# Binder variants against SimA domain protein

The target is SimA domain protein, from Enterobacteriaceae.

Target sequence: MKKLALALCFVAGTANAASSLKQICTDYTKYLGHVYGFAVSEDESMRKLLLADMKRLNLSEAMVPKEMYKATTDDAAKMYYSMFLNPDLNETNKGAFAQMVSYCEAGPDVMIPSWPVLVANGKVRKEDAGSSFMETINSDKFKNAPGMRHQPSRNTPEFKSCVAQKLAEEKRANPSVSQSALEVAAEAQCLNGNSSVNTSSTSTGAQSLKIKRCTYDKFYAMKKDSPNVPEANLMATAKSLCEDGY

Starting binder: MTEKEIKIAKEMITEYVKEAKRRKDAGEPLTGSSASTWAQIFFLQQVLFAQKRFDEVREILKML

Here is the predicted structure of the unmutated complex.
């Protein structure tokens, strides 16, 4: 009873304590990590973190904590738990967490179910939620993620022609590089024809993680086609291609 | 979100779950782009959950 009254009373203070979009999205992403951490582990410390998160984010039980993990398969829940519980554990977790925060920043009103309540309570600024779902999935933050890029069909004549042209250029520039590595670089240029160049604006850990993710993609593609090439050579080639924007 | 947008979200998460399964079946480690694909899946899942589309998401995730 008194704790509910205290939660309601801080509404007056929220007019002076509005959080940045990055902070709200960080808090929400941490909350999601705790949801799946509790679903997987049933650890009471996760439950306490969940309750604190819900208070911070104006989330109610009616806003679907139970349905979230009932609808999630065990395999997906374990993946979300492993990646989002501790963003500082390794570079992979940092990257995945930062990527999810970036998606939330692009579309907080489509992602956060309590967003209208947060606006009404002055915890966030209404103007920060200017994106629609279509704007979010078309944003550079979403399109340029190194995972599954949302790109034009690879079966179009335009794409195939682009790849053939870039491959010829790559062969001339890199005569000692394997055919499979050059094909990966050529395809990347044609899929990323509208992608950002290596931008100085992302000189932080996010830029480093983007290059690292690209490097692993190219490495595994080249390893499949060039199994007898030493892995260190494949890794160095993949890193060089990704750093050059290929 | 409109019904067109929900259809697009379902198509996108389906595509990404298929890619995640392909990478898992190929034995790729959870690093780099496979982790990035899972962040995209997670985002699309949360968007669809905000639209109360829980059963649709569950059916898509069963492909894993």
């Amino acid at each position: 009873m008194k704790k509910l009254a205290l939660a309601l009373c801080f509404v007056a203070g929220t007019a002076n304590a509005a959080s940045s979009l990055k902070q709200i999205c960080t808090d929400y992403t941490k909350y999601l990590g705790h949801v799946y951490g509790f679903a997987v582990s049933e650890d009471e410390s996760m439950r306490k973190l969940l309750l604190a998160d819900m208070k911070r984010l104006n989330l109610s039980e009616a806003m679907v904590p139970k349905e979230m993990y009932k609808a999630t398969t065990d395999d997906a829940a374990k993946m979300y738990y492993s990646m989002f519980l501790n963003p500082d554990l390794n570079e992979t977790n940092k990257g995945a967490f930062a990527q999810m925060v970036s998606y939330c920043e692009a579309g907080p009103d489509v992602m956060i179910p309590s967003w209208p309540v947060l606006v009404a309570n002055g915890k966030v600024r209404k103007e920060d939620a200017g994106s629609s779902f279509m704007e979010t999935i078309n944003s550079d933050k979403f399109k340029n993620a190194p995972g599954m890029r949302h790109q034009p069909s690879r079966n179009t004549p335009e794409f195939k022609s682009c790849v053939a042209q870039k491959l010829a250029e790559e062969k001339r520039a890199n005569p000692s590089v394997s055919q499979s590595a050059l094909e990966v670089a050529a395809e990347a240029q044609c899929l990323n024809g509208n992608s950002s160049v290596n931008t100085s604006s992302t000189s932080t850990g996010a830029q480093s993680l983007k290059i690292k993710r690209c490097t692993y993609d190219k490495f595994y593609a080249m390893k499949k086609d060039s199994p007898n090439v030493p892995e260190a050579n494949l890794m160095a080639t993949a890193k060089s291609l990704c750093e050059d924007g290929y | 979100m409109t019904e067109k947008e929900i259809k697009i979200a379902k198509e996108m998460i389906t595509e990404y779950v298929k890619e995640a399964k392909r990478r898992k079946d190929a034995g790729e480690p959870l690093t780099g782009s496979s982790a990035s694909t899972w962040a995209q899946i997670f985002f699309l899942q949360q968007v669809l959950f905000a639209q109360k589309r829980f059963d649709e998401v569950r059916e898509i995730l069963k492909m894993l």

None of these binders was made or assayed; all structures and outcomes are predictions.

## Contacts along the outer helices

Q: The starting binder is the first parent sequence. Its Y16 touches target F142 and M148, while R58 touches target A71 and hydrogen-bonds to the K70 backbone. What does Y16V+R58E do?

A: By the model, binding becomes less likely. V16 has no steady contact, E58 only grazes target K70, and the binder shifts. Both replacements may lack the necessary reach.

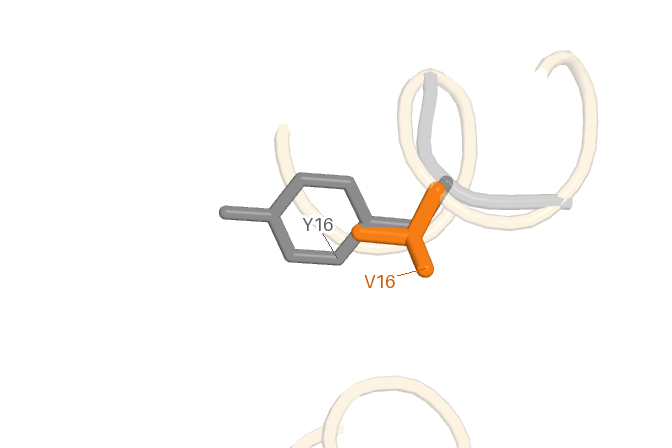
Y16V, old binder overlaid on the new pose, with the old side chain gray, the new orange, and no target residue (blue elsewhere) near enough to draw. Dashes in these pictures mark polar contacts in a single prediction; a bond that most other predictions lack is treated as absent in the text.

Q: Binder K24 forms a salt bridge with target D75, and F54 meets target E67 and A71. How does K24H+F54Y fare?

A: It is predicted to be about as likely to bind. Y54 meets target E67 and M68, and H24 loses the salt bridge, which seems dispensable.

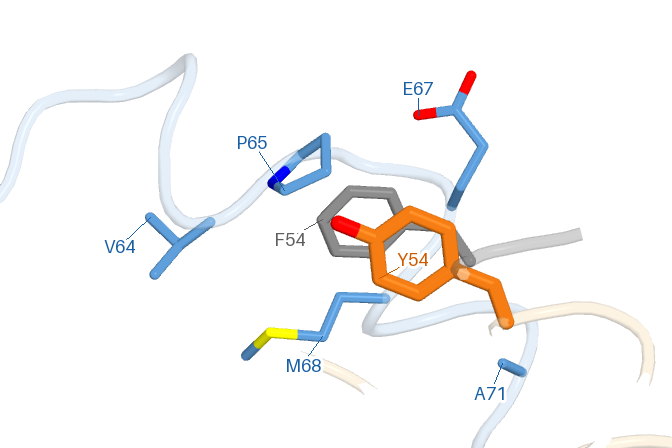
F54Y beside target E67, M68 and A71.

## The central helix and its flanks

Q: Binder E19 touches target M148, and F43 sits among target M100, Y103, M111, T136 and F142. What follows from E19I+F43L?

A: The model finds binding far less likely. The pose shifts, I19 brushes target G147, and L43 loses target M100 and T136. Leucine may underfill this largely hydrophobic pocket.

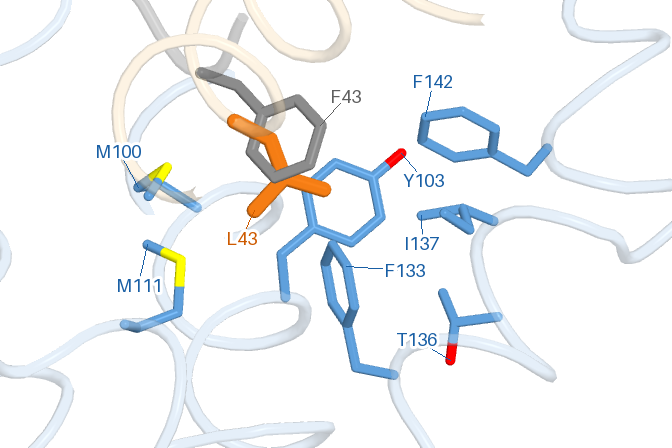
F43L among target M100, Y103, M111 and F142.

Q: Binder S36 hydrogen-bonds to target Q99 and the G147 backbone and touches P146; binder Q46 meets target L32. What about S36L+Q46V?

A: This variant is far less likely to bind, by the model. It has no reliable placement, so new contacts cannot be read. Losing serine's hydrogen-bonding hydroxyl is one possible cause.

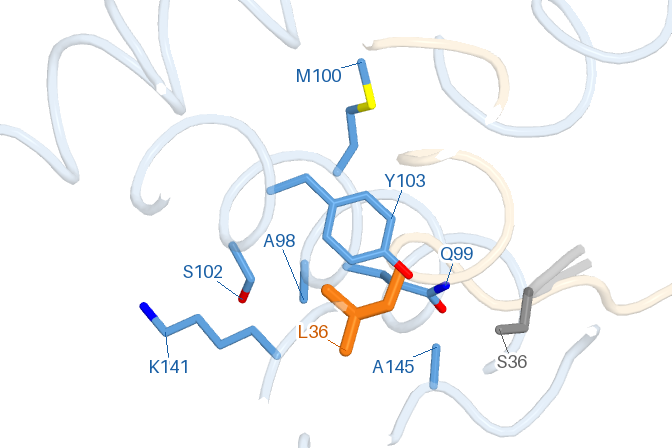
S36L laid onto the parent's pose, near target Q99, Y103 and A145.

Q: Binder E5 lies against target F133 and M134, and L61 against target T73 and A76. How does E5I+L61S compare?

A: Binding is predicted to be much less likely, and no dependable pose emerges. Serine may be too small to replace leucine's packing, though the trial does not separate the changes.

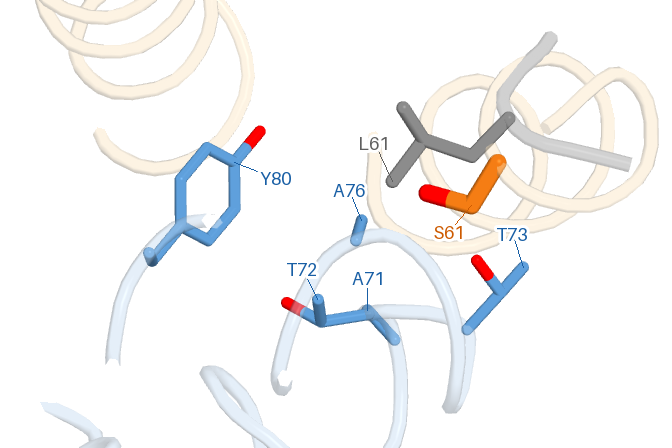
L61S laid onto the parent's pose, near target T73, A76 and Y80.

Q: Binder M1 touches target F133, and A39 touches target Q99. What does M1V+A39Q do?

A: It lowers the modelled likelihood of binding. V1 has no steady partner, while Q39 meets target A96, Q99 and M148. The binder shifts and its S36 loses the hydrogen bonds to target Q99, suggesting that a long polar side chain fits poorly at 39.

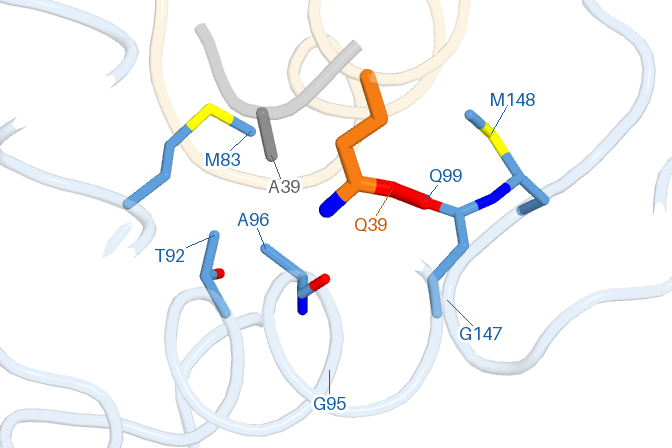
A39Q near target A96, Q99 and M148.

Q: Binder I8 meets target F133 and M134. Binder Q40 touches target Y103, F142 and M148, hydrogen-bonding to the last one's backbone. What happens with I8Y+Q40Y?

A: The model rates it less likely to bind. Y8 adds target I137, but Y40 loses target Y103 and the hydrogen bond. Binder M12 and Y16 also leave target F142, so the rings may disturb neighbouring packing.

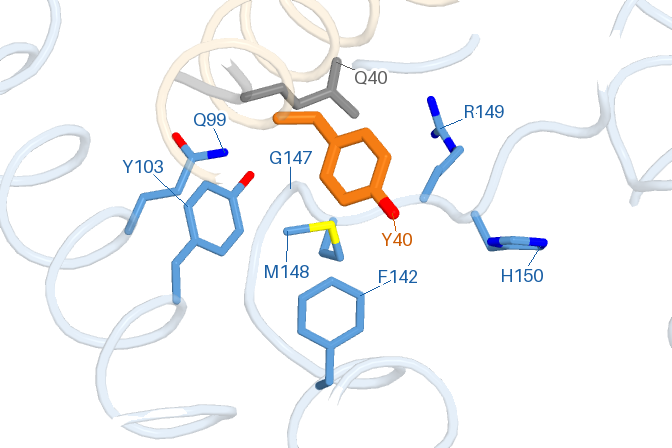
Q40Y near target Y103, F142 and M148.

Q: Binder L30 rests on target M79 and M83, while R58 engages target K70 and A71. How does L30S+R58M fare?

A: Binding is less likely in the prediction. S30 only skims target M79 and T92, and M58 meets target A71 and T72 without arginine's hydrogen bond. Either reduced loop packing or the missing bond could contribute.

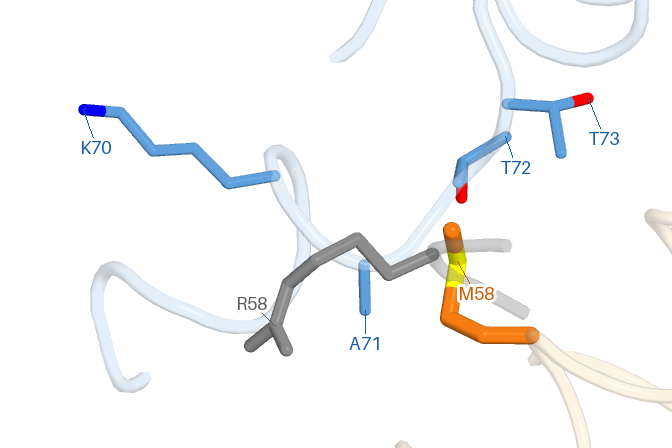
R58M beside target K70, A71 and T72.

Q: F43L+R58I alters the binder's ring between target M100, M111 and F142, and its hydrogen-bond donor to target K70. What results?

A: By the model, the variant is less likely to bind. In a shifted pose, L43 meets target Q99, M100 and Y103, and I58 hardly reaches target K70. Again, leucine seems unable to span the pocket.

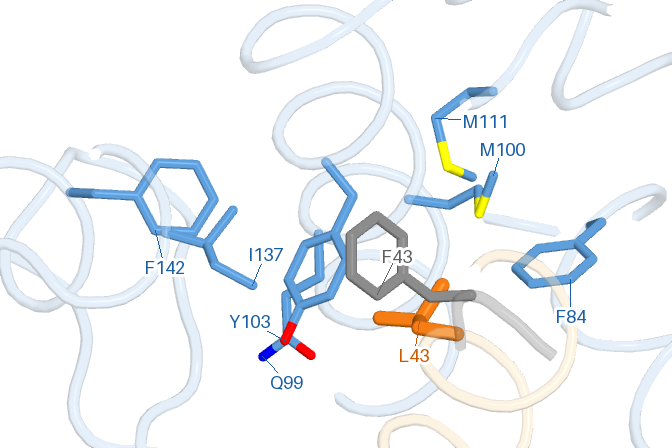
F43L near target Q99, M100 and Y103.

Q: Binder W38 lies against target A76, M79, Y80 and M83, and F49 against target M68 and A71. What does W38R+F49Q do?

A: The predicted chance of binding falls steeply, and the binder cannot be placed with confidence. Charged or polar side chains probably suit these nonpolar contacts poorly, though each change's share is unknown.

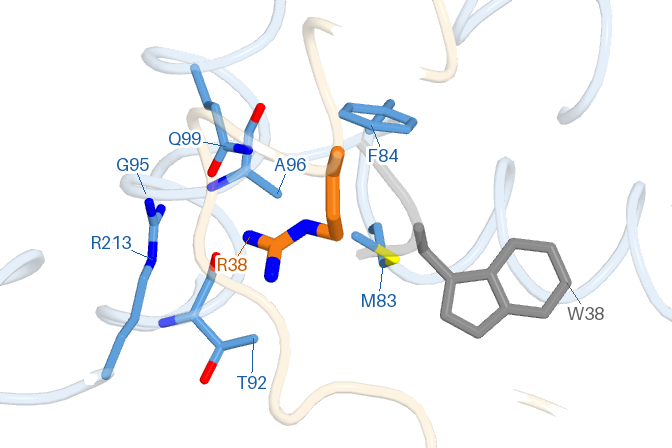
W38R laid onto the parent's pose, near target M83, F84 and Q99.

Q: Binder Q40 contacts target Y103, F142 and M148, and L61 contacts target T73 and A76. How does Q40R+L61H compare?

A: Modelled binding is about as likely as before. R40 hydrogen-bonds to target Y103 and S240, while H61 keeps leucine's partners and adds target Y80. These gains may offset lost contacts around target F142 and M148.

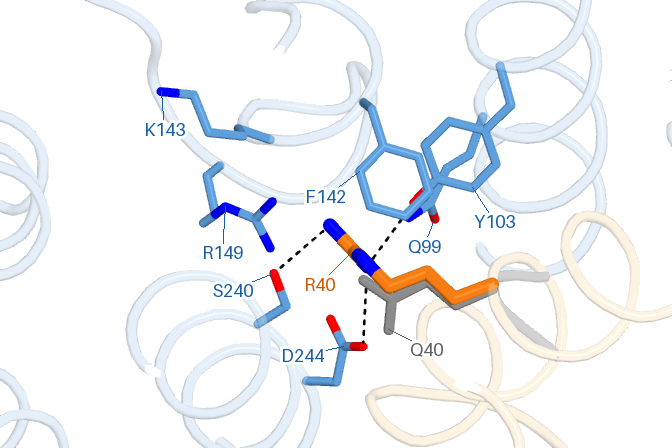
Q40R, old binder overlaid on the new pose, near target Y103, F142 and S240.

## The loop before the central helix

Q: Binder L30 touches target M79 and M83, and G32 just reaches target T92. What comes of L30M+G32Q?

A: The model finds it more likely to bind, and it becomes the parent sequence. M30 rests on target M79, Q32 still only grazes target T92, and binder F54 gains target M68. These contacts do not clearly explain the gain.

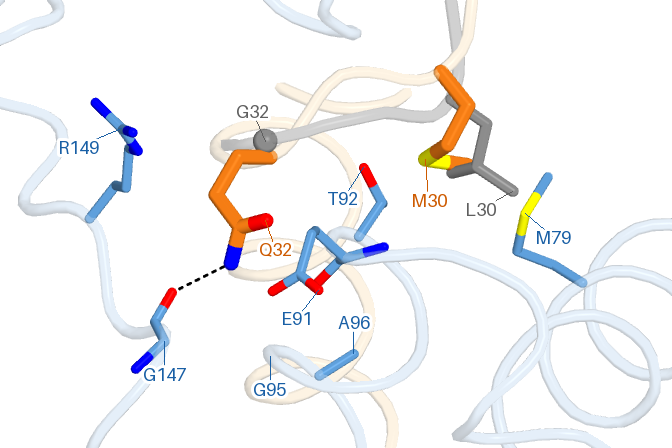
L30M+G32Q, old binder overlaid on the new pose, near target M79 and T92.

Q: Binder E5 meets target F133 and M134, and M30 meets target M79. What does E5Y+M30S do?

A: Binding becomes far less likely, by the model, with no trustworthy pose. Earlier pairs that replaced E5 or put serine at 30 also lost ground, so either change could matter.

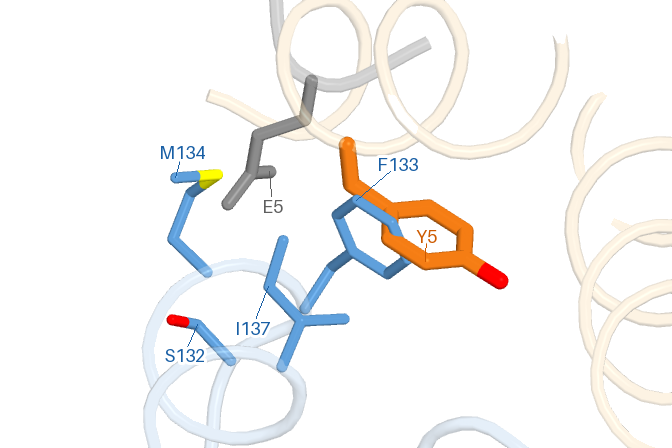
E5Y laid onto the parent's pose, near target F133 and M134.

## Along the hydrophobic face

Q: Binder Q32 grazes target T92, while F42 contacts target L32, Y36, Y80, F84 and M100. How does Q32G+F42P fare?

A: It is predicted to be less likely to bind. G32 still grazes target T92, P42 meets target Y80, Y81 and F84, and the pose shifts. Proline and glycine both tend to destabilize helices, a plausible cause.

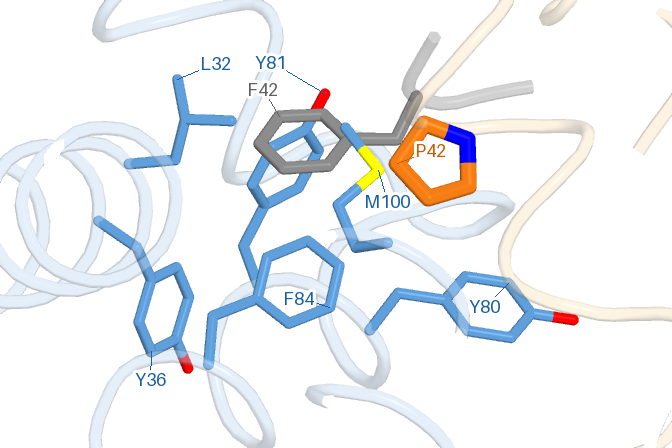
F42P near target Y80, Y81 and F84.

Q: Binder F49 touches target M68 and A71, as does F54, which also reaches target P65 and E67. What about F49R+F54Y?

A: The computed likelihood of binding drops. R49 only brushes its former partners, and Y54 has no steady contact. F54Y was tolerated in an earlier pair, so arginine, or altering both rings together, may be responsible.

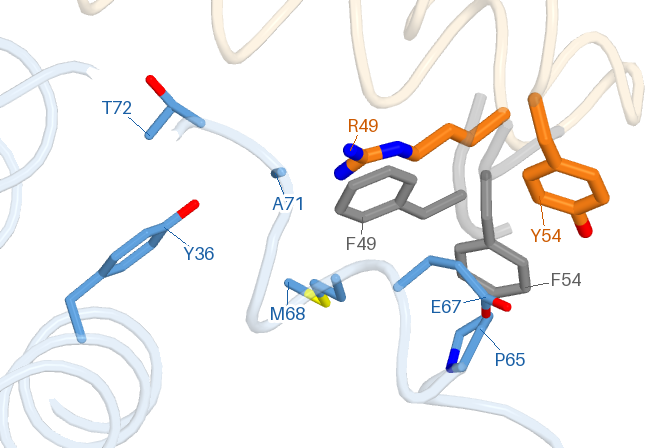
F49R+F54Y near target E67, M68 and A71.

Q: Binder A39 touches target A96 and Q99, and F42 spans target L32, Y36, Y80, F84 and M100. What follows from A39V+F42A?

A: Binding is more likely, by the model, and this becomes the parent sequence. V39 adds target M83, F84, M100 and Y103, while A42 keeps target Y80, F84 and M100. Binder Q46 gains a hydrogen bond to target Y28. Moving bulk back one helical turn may improve the fit, but neither change is tried alone.

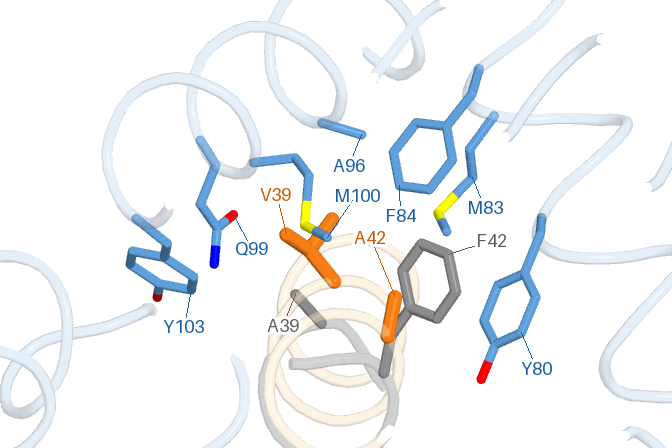
A39V+F42A among target Y80, M83, F84 and M100.

Q: Binder T37 hydrogen-bonds to the backbone of target G147, and F49 touches target M68 and A71. How does T37F+F49D compare?

A: The predicted chance of binding hardly moves, so the parent sequence stays. F37 meets target M148, D49 meets target P65, and binder S33 gains a backbone hydrogen bond to target D244. The new contacts may compensate for the lost ones.

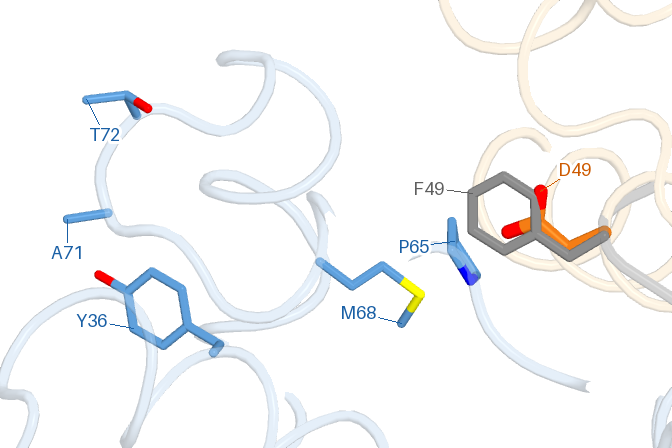
F49D near target P65, M68 and A71.

Q: Binder E5 rests on target F133 and M134, and F43 fills the target pocket around M100, Y103 and F142. What does E5G+F43E do?

A: The model makes binding far less likely. The binder adopts a different pose, where neither new residue has a steady contact. Burying a charge in that pocket is probably costly, and glycine may loosen the first helix.

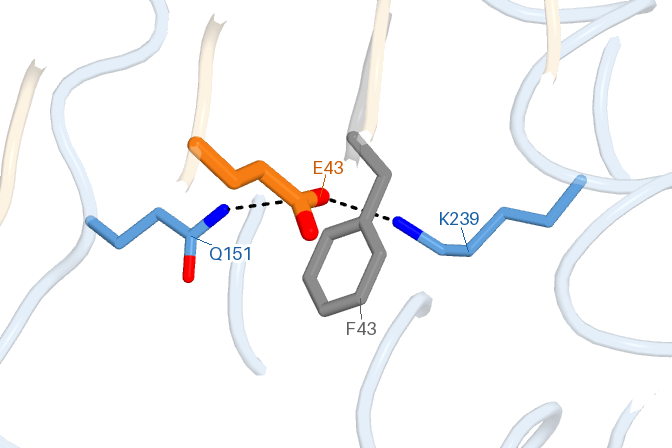
F43E, old binder overlaid on the new pose, near target Q151 and K239.

## The whole interface

The best design carries L30M+G32Q+A39V+F42A and is predicted to be far more likely to bind than the start.

Final sequence: MTEKEIKIAKEMITEYVKEAKRRKDAGEPMTQSSASTWVQIAFLQQVLFAQKRFDEVREILKML

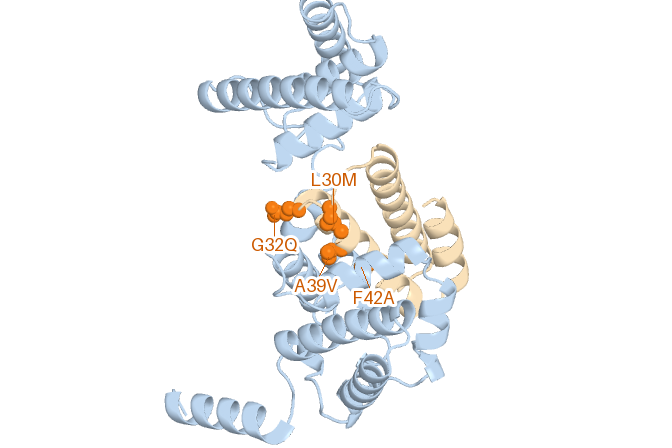
The final complex, target pale blue and binder pale orange, with side chains that differ from the start as orange spheres.

Because changes come in pairs, preferences at single positions are inferences. The predictions favor a hydrophobic central helix on the binder: F43 in the target's M100, Y103 and F142 pocket, W38 against target M79 and Y80, and compact V39 with small A42 near target F84. Around these, they favor binder S36 hydrogen-bonding to target Q99, M30 paired with Q32, and keeping E5, Y16 and R58. Binder positions 24, 37, 40, 49, 54 and 61 tolerate some replacements in particular pairs.

The predictions argue against leucine or glutamate at 43, arginine at 38, leucine at 36, glutamine at 39, proline at 42, and serine at 30 or 61.